The target was a DUF3558 domain-containing protein from Sphingomonadales: MRHAAFALTLPALALAACSPSESEDAAPESAVTEEGSPAAELAEGPREAGEAAEPAASSSRGPTSAYSDLDLDQCTVIEDATEYESVIWRCAGFGGIPLIVGLGDGRYDVDAGVDNGNFGTMGAFNNPGDKVEWRLDGGKPFAIIYRLNDATSEIGGQGGSFLVVETIGSAGKPGCEVARVDGATRDANARARQLADELARNFACGSDEPVMVGKRTG

The starting design was a minibinder of 66 residues: MKAKLIAVGAVDKEGRAYSLLFQDENGKQYIFIRQNSKKQLEKIKDPEVAKEVKETVEEYFNKRKK

Here is the predicted structure of the unmutated complex.
Amino acid sequence: MRHAAFALTLPALALAACSPSESEDAAPESAVTEEGSPAAELAEGPREAGEAAEPAASSSRGPTSAYSDLDLDQCTVIEDATEYESVIWRCAGFGGIPLIVGLGDGRYDVDAGVDNGNFGTMGAFNNPGDKVEWRLDGGKPFAIIYRLNDATSEIGGQGGSFLVVETIGSAGKPGCEVARVDGATRDANARARQLADELARNFACGSDEPVMVGKRTG
Amino acid sequence: MKAKLIAVGAVDKEGRAYSLLFQDENGKQYIFIRQNSKKQLEKIKDPEVAKEVKETVEEYFNKRKK
């Protein structure tokens, strides 16, 4: 005995809601052309006019770096309310400015000065590297840079890292993230320093948007 | 109920972890930290869970890799 159940075919609703044509492709990129400057087998720019042209020019003293070890064994646990849910450490830092390290939901947050309350939601499970870089302007710190690593790599996860650039907070004025640089970016540390130097001293926390560099930013 | 290691936290210069994240079968997460791990291990009531977690905690908090 064979069963040939033949179901009535309902009309498939092929409502192609015609969306209007895609917005036009804007694909003209200008063919890159240089400004035709013939080089210059003679003088080129500027430049250094080649010869101590500057009279006693003071050296440019752009920002410099100092480094703190991030060794949690040397930090004080200051939040002990929960043995399993979250932890906060206070670490020495640099120049009298502490580092506040938080851990919750498998994510670390490293802030300078005060806890800014806002970082751990932006990435996968992670852990910080063993150092924090401080950017200094005339010896005064104005930003930190630190690395976050994928915390699952040692148990078969995908791996990877990124650098985080933050301003430095104080009481009543927490800092914030200024930029994030994918660790696979060419010269990632130098790019993070450049972004710190260009953006951090005038960054409006809460208003300005952090800059993301590279494909993996969190 | 079993708990599994799902993340390894910060690692010091000798390759030892500062924190470990476990998750049980119900999705509850547990953070162990090296500074408190002895007290944390003593508070685990289920002997089967305690045995599994203890070996992992001791391995990662004391083991140096590379």

The site on the target was built mostly from loops and strands. It mixed hydrophobic and aromatic side chains, such as L72, L103, Y108 and F125, with many acidic ones, including D71, D73, D80, E85, D130 and E154.

All structures and outcomes here were computed, and none was confirmed by experiment. Each candidate was compared with its parent, the best design up to that point. The starting design could not be placed reliably on the target, so no contacts could be assigned to its residues.

The first candidate, G9L/Y30W, put leucine in place of a binder loop glycine and enlarged an aromatic residue in the third strand. It ranked about level with the parent and was not kept. Its position on the target remained uncertain, and the effects of the two substitutions could not be separated.

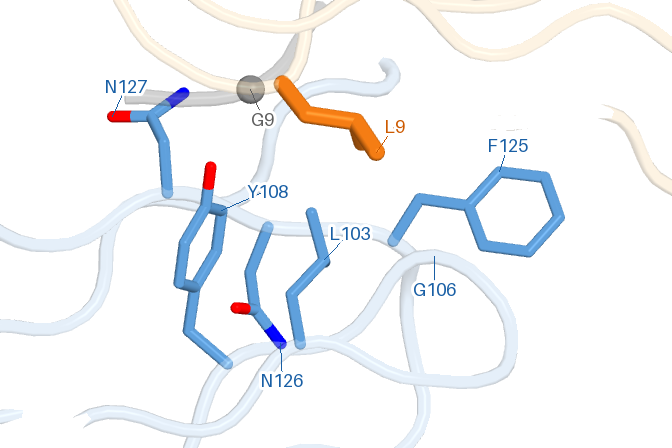
G9L near target L103, Y108 and F125, with the old side chain in gray, the new one in orange and target residues in blue. Each close-up shows one of several predicted models, with close polar atoms joined by dashes; the text goes by what most predictions agree on, which may be fewer bonds.

T56I exchanged a threonine in the binder's second helix for isoleucine, which is similarly branched but has no hydroxyl. This candidate underperformed in silico. With no dependable model of the complex, there were no contacts to explain why.

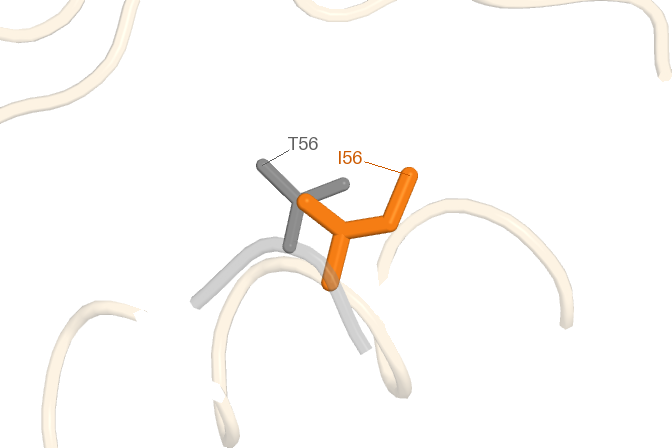
T56I, with no target residue near enough to be drawn.

S19A removed the hydroxyl from a serine in the binder's second strand. The result was a poorer predicted binder, still without a settled placement. The hydroxyl may have been useful, though no partner for it could be identified.

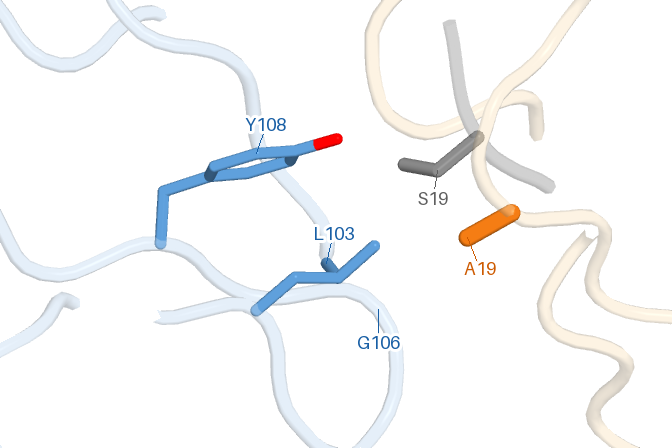
S19A beside target L103, G106 and Y108.

In a binder loop, R34Y traded a positively charged arginine for tyrosine. The candidate ranked lower, and its binding mode stayed unresolved. Giving up a positive charge could plausibly be costly against such an acidic site.

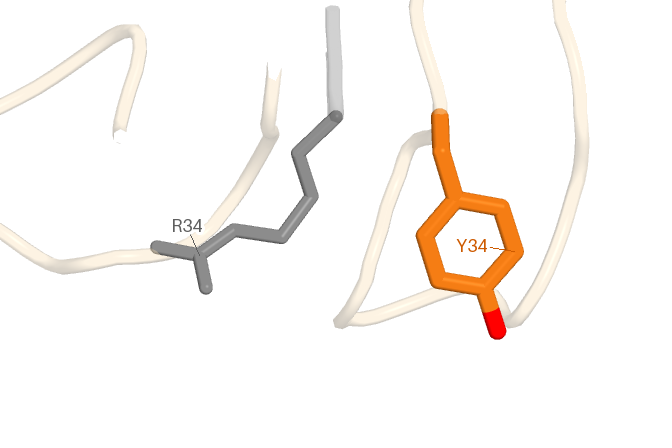
R34Y, with the parent overlaid on the candidate's pose and no target residue within drawing range.

I31R replaced a hydrophobic isoleucine in the binder's third strand with a long, charged arginine. It underperformed the parent in silico and found no clear position. Simply adding positive charge was evidently not enough, at least here.

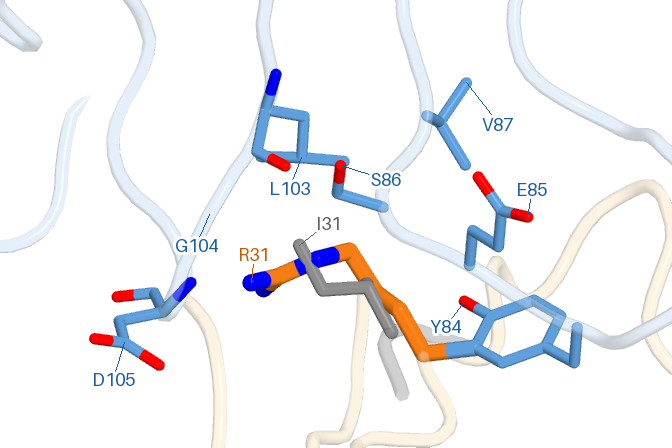
I31R near target E85, V87 and L103, with the parent overlaid on the candidate's pose.

A7L extended a small hydrophobic side chain in the binder's first strand. The ranking was essentially unchanged and the placement still doubtful, so the parent kept its alanine.

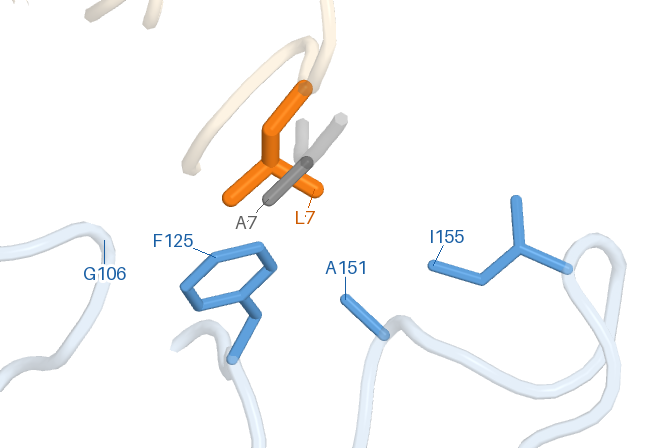
A7L with target G106, F125, A151 and I155.

K13R/R34Q changed two binder loop residues, preserving the charge at position 13 and removing it at 34. The pair made a poorer predicted binder, again with no trustworthy contacts. Both candidates lacking R34 had now lost ground, which hinted that this arginine mattered, although K13R could have shared the blame.

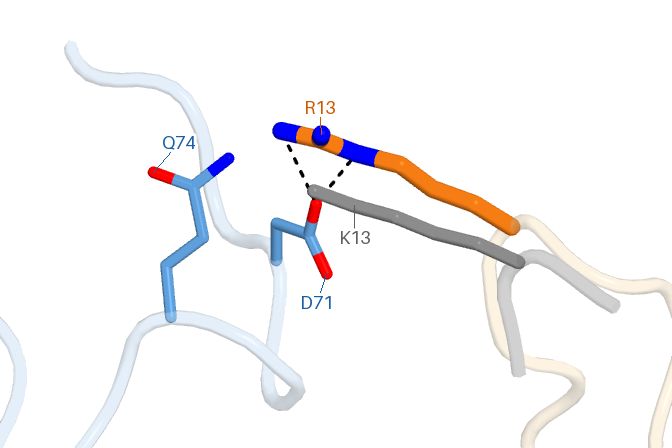
K13R near target D71 and Q74, with the parent overlaid on the candidate's pose.

S19I gave the binder's second strand a branched, hydrophobic side chain in place of serine. It ranked below the parent, and the complex remained ill defined. Like alanine, isoleucine cannot form a side-chain hydrogen bond, a possible common cause.

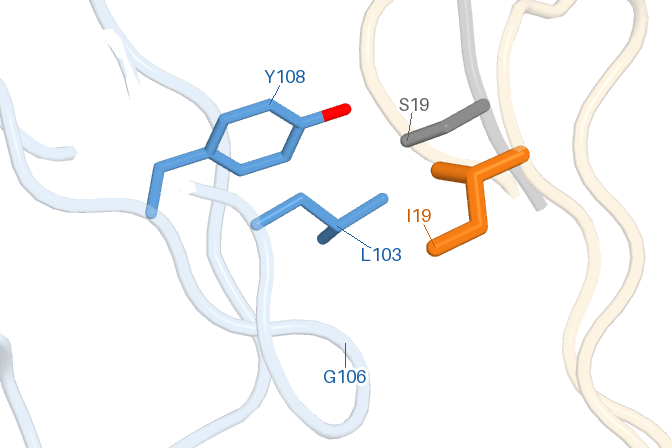
S19I beside target L103, G106 and Y108.

L5I/Q40K combined a change of branching in the binder's first strand with a new positive charge in its first helix. In silico, the combination underperformed. No reliable interface emerged to show which substitution was responsible.

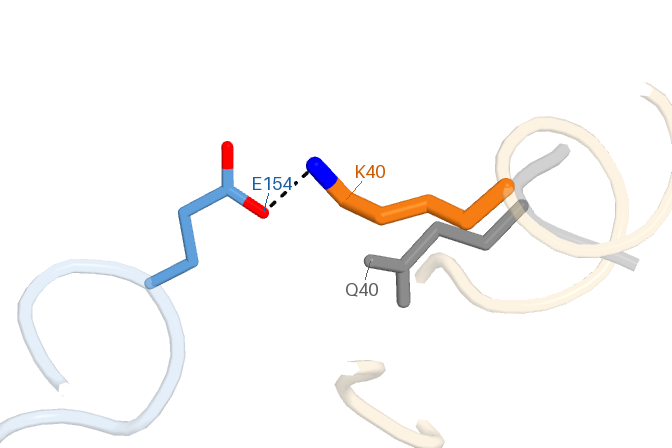
Q40K near target E154, with the parent overlaid on the candidate's pose.

S19K swapped the second-strand serine for a long, flexible lysine. This was a poorer predicted binder, with its placement undetermined. Polarity alone apparently did not satisfy position 19, where size or charge may also have counted. The starting design remained the parent.

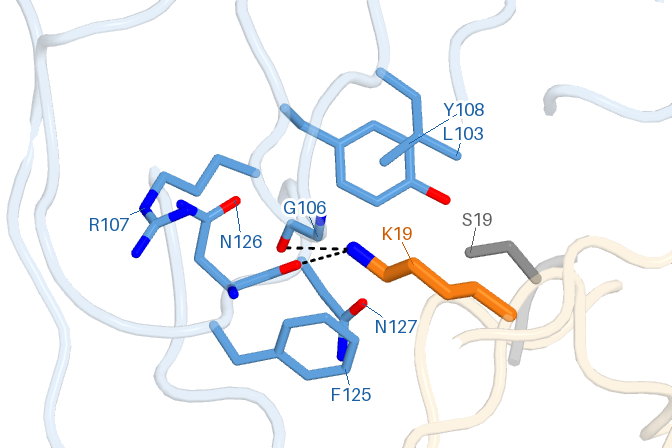
S19K among target L103, R107, Y108 and F125.

I31T replaced the binder's third-strand isoleucine, which had no assignable contacts, with the smaller, more polar threonine. The candidate ranked higher and became the parent. The binder now took up a well-defined position, with T31 resting against target L103.

Threonine retains the branching that suits a strand while shedding bulk and adding a hydroxyl. Since arginine had fared worse than isoleucine here, the likely preference was for a compact side chain.

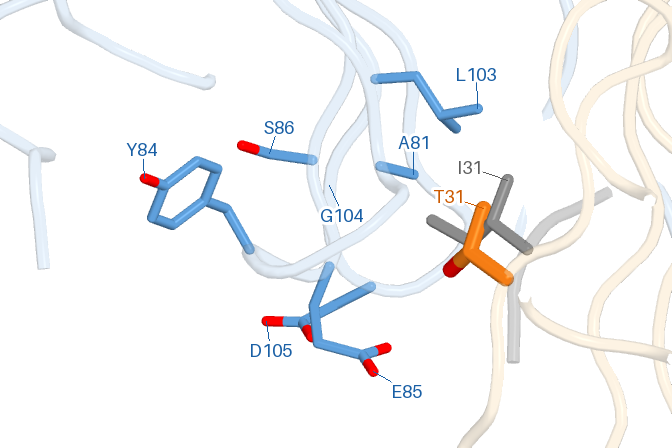
I31T with target E85, S86, L103 and D105.

On that background, L21D put aspartate in the binder's second strand, where leucine had lain against target F125. It outperformed the parent in silico by a wide margin and was carried forward. D21 still touched F125, and the contacts that changed were elsewhere. Binder K13 gained a salt bridge to target D71, while binder Y18 gave up its hydrogen bond to D71 and bonded to the side chain and backbone of target D73. Binder I33 lost contact with target W89.

Aspartate is an unlikely partner for a phenyl ring, so the local contact did not explain the gain. A shorter, polar residue may have let the binder settle in a way that better aligned its loop with the target's acidic residues.

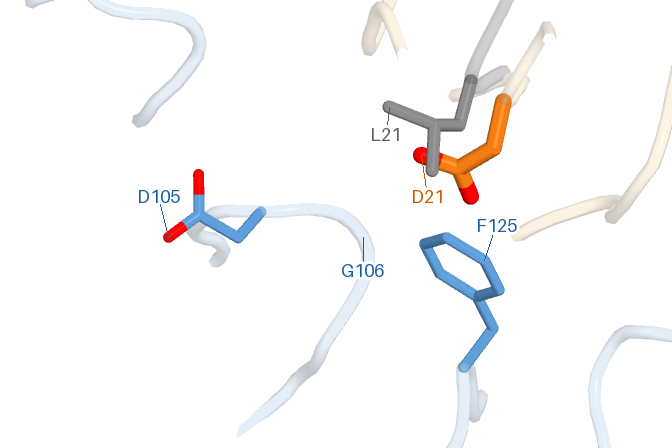
L21D beside target D105, G106 and F125.

I6F/Y60V altered binder I6, a first-strand residue that leaned on target F125, and binder Y60, which grazed target E154 from the second helix. The candidate ranked far lower, and the binder no longer had a reliable placement. Phenylalanine might have crowded F125, or valine, a weak helix former, might have unsettled the binder's fold. The paired change could not distinguish these possibilities.

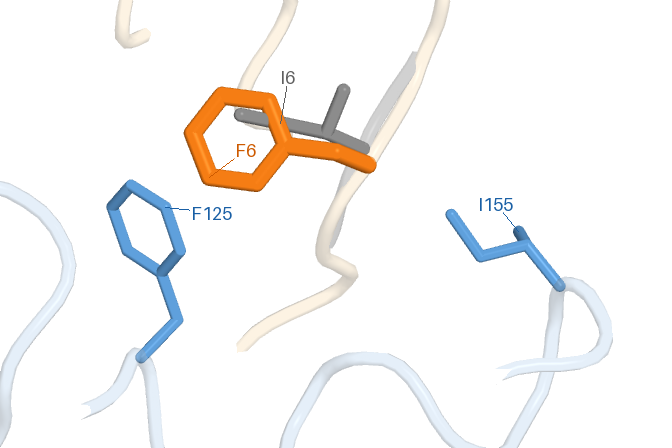
I6F near target F125 and I155, with the candidate overlaid on the parent's pose.

A7T introduced a branch and a hydroxyl where the binder's alanine nestled against target F125 and A151. It was a much poorer predicted binder. T7 kept both neighbors, but the binder shifted. Its K13 switched salt-bridge partners from target D71 to D69, and its Y18 left the hydrogen bonds with target D73 to lie against and bond with D71.

A small local mismatch thus seemed to undo the loop arrangement that had come with L21D. Leucine had been neutral here, albeit before there was a defined interface to disturb, so threonine's polarity or its branching near the backbone may have mattered more than size.

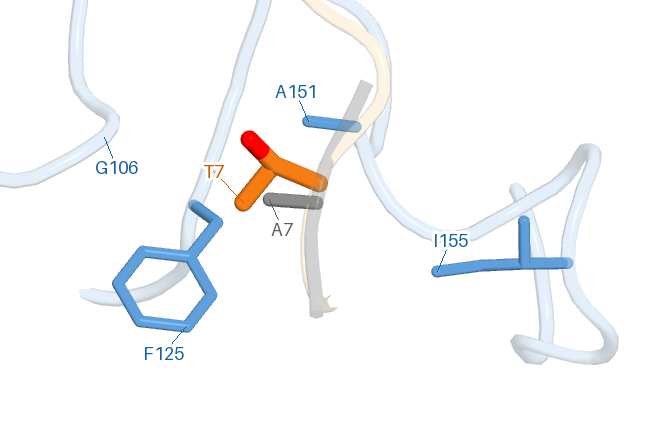
A7T with target F125, A151 and I155, with the parent overlaid on the candidate's pose.

G9F placed an aromatic ring on the binder loop where glycine had only brushed target Y108 and N127. The candidate underperformed heavily in silico and lost its defined position. Glycine probably allowed a close backbone approach that the ring obstructed. The earlier tolerance of G9L/Y30W fitted this reading, since that parent had no established fit to lose.

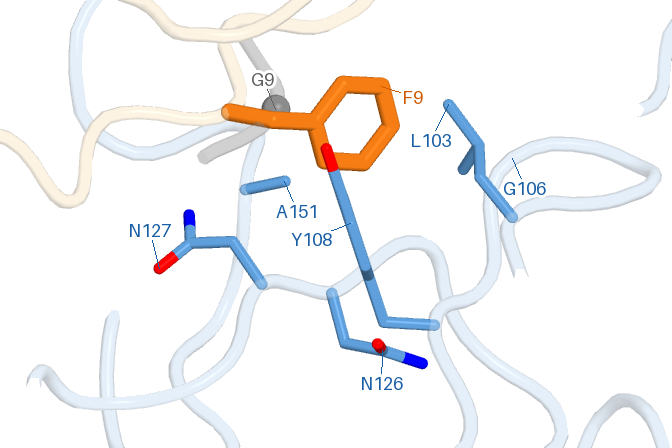
G9F among target L103, Y108, N127 and A151.

A10K/Q29F changed a binder loop and the third strand together. A10 had touched target Y108 and P128 and hydrogen-bonded to Y108 through its backbone, while Q29 had sat against target F125. The pair was a better predicted binder and became the parent.

K10 preserved alanine's contacts and reached further, lying along target L70 and L72, hydrogen-bonding to the backbones of L70 and G129, and forming a salt bridge with D130. Lysine suits such a spot because its hydrocarbon stem can cover nonpolar surface while its charged tip meets oxygen atoms. F29 stayed against F125, now pairing two aromatic rings. The new contacts belonged to K10, but neither substitution was tested alone, so the credit could not be divided.

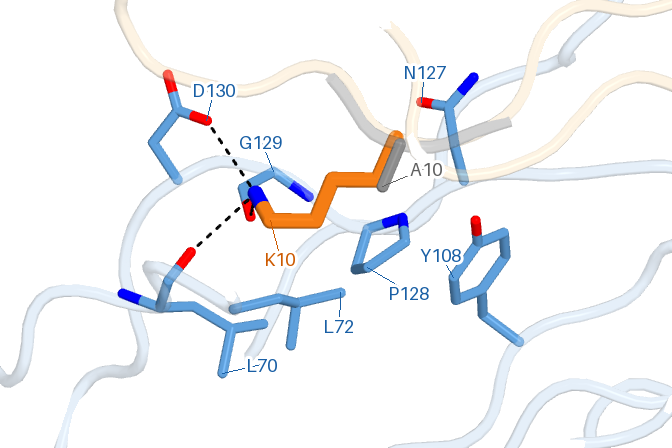
A10K with target L70, L72, Y108, P128, G129 and D130.

S19N substituted asparagine for the binder serine that, in this parent, hydrogen-bonded to target Y108. The two designs ranked about equally, and serine stayed. N19 maintained the bond and added contact with target L103 and Y108, to no evident benefit. Alongside the alanine, isoleucine and lysine results, this suggested a preference for a small, neutral hydrogen-bonding residue, although those had been tested on a different parent.

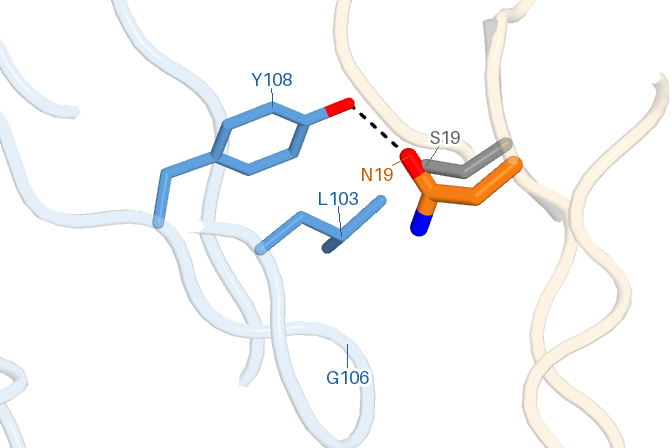
S19N beside target L103, G106 and Y108.

V8I/D21I put isoleucine into the binder's first and second strands. V8 had touched target E154 and used its backbone to hydrogen-bond with target N127 and the backbone of A151, while D21 had lain against target F125. The candidate ranked far below the parent.

The binder moved, and I8 retained only the bond to N127, while I21 met target G106 in place of F125. Extra bulk at position 8 may have pried the backbones apart. Position 21 had also returned to a hydrophobic residue resembling the earlier leucine, so either substitution could have caused the drop.

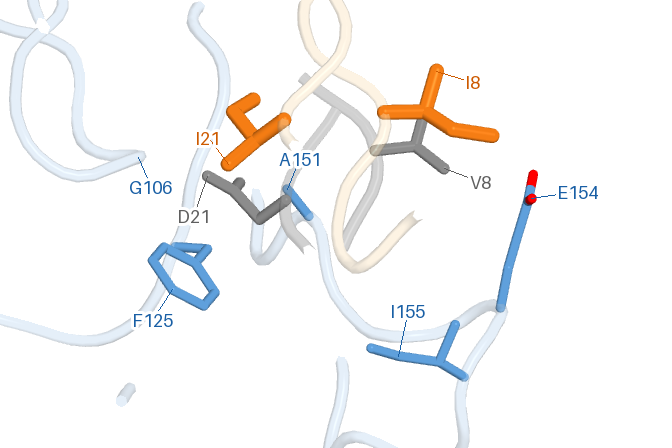
V8I/D21I with target G106, F125, A151 and E154.

The best design overall carried A10K/L21D/Q29F/I31T. It had a confidently modelled interface and was a far better predicted binder than the start.

Its sequence was: MKAKLIAVGKVDKEGRAYSLDFQDENGKFYTFIRQNSKKQLEKIKDPEVAKEVKETVEEYFNKRKK

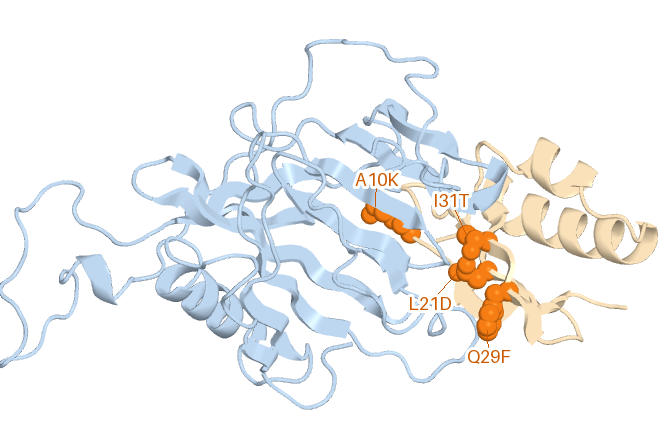
The whole final complex, with the target in pale blue, the binder in pale orange and side chains that differ from the start as orange spheres.

Against this target, the predictions favored a binder whose strands fitted closely around target F125, using I6, A7, D21 and F29, while the backbone of binder V8 bonded to target N127 and A151. The clearest gains came from making two hydrophobic strand residues smaller and more polar: threonine at 31 and aspartate at 21. In the final model, T31 hydrogen-bonded with target E85 and G106, and neighboring binder I33 covered target V87 and L103. A small, neutral polar residue at binder position 19 suited target Y108.

Around that center, the models favored loops that complemented the target's acids. Binder K10, K13 and R34 formed salt bridges with target D130, D71 and D73, respectively. Binder Y18 also bonded to D73, and binder Q35 and N36 to target D80.

The predictions argued against a large ring at binder position 9, threonine at 7, arginine at 31, and nonpolar or long charged residues at 19, as well as replacing R34 or making the paired changes I6F/Y60V and V8I/D21I. They favored compact side chains where the two proteins came closest, and long, positively charged ones where a loop could reach an acidic partner.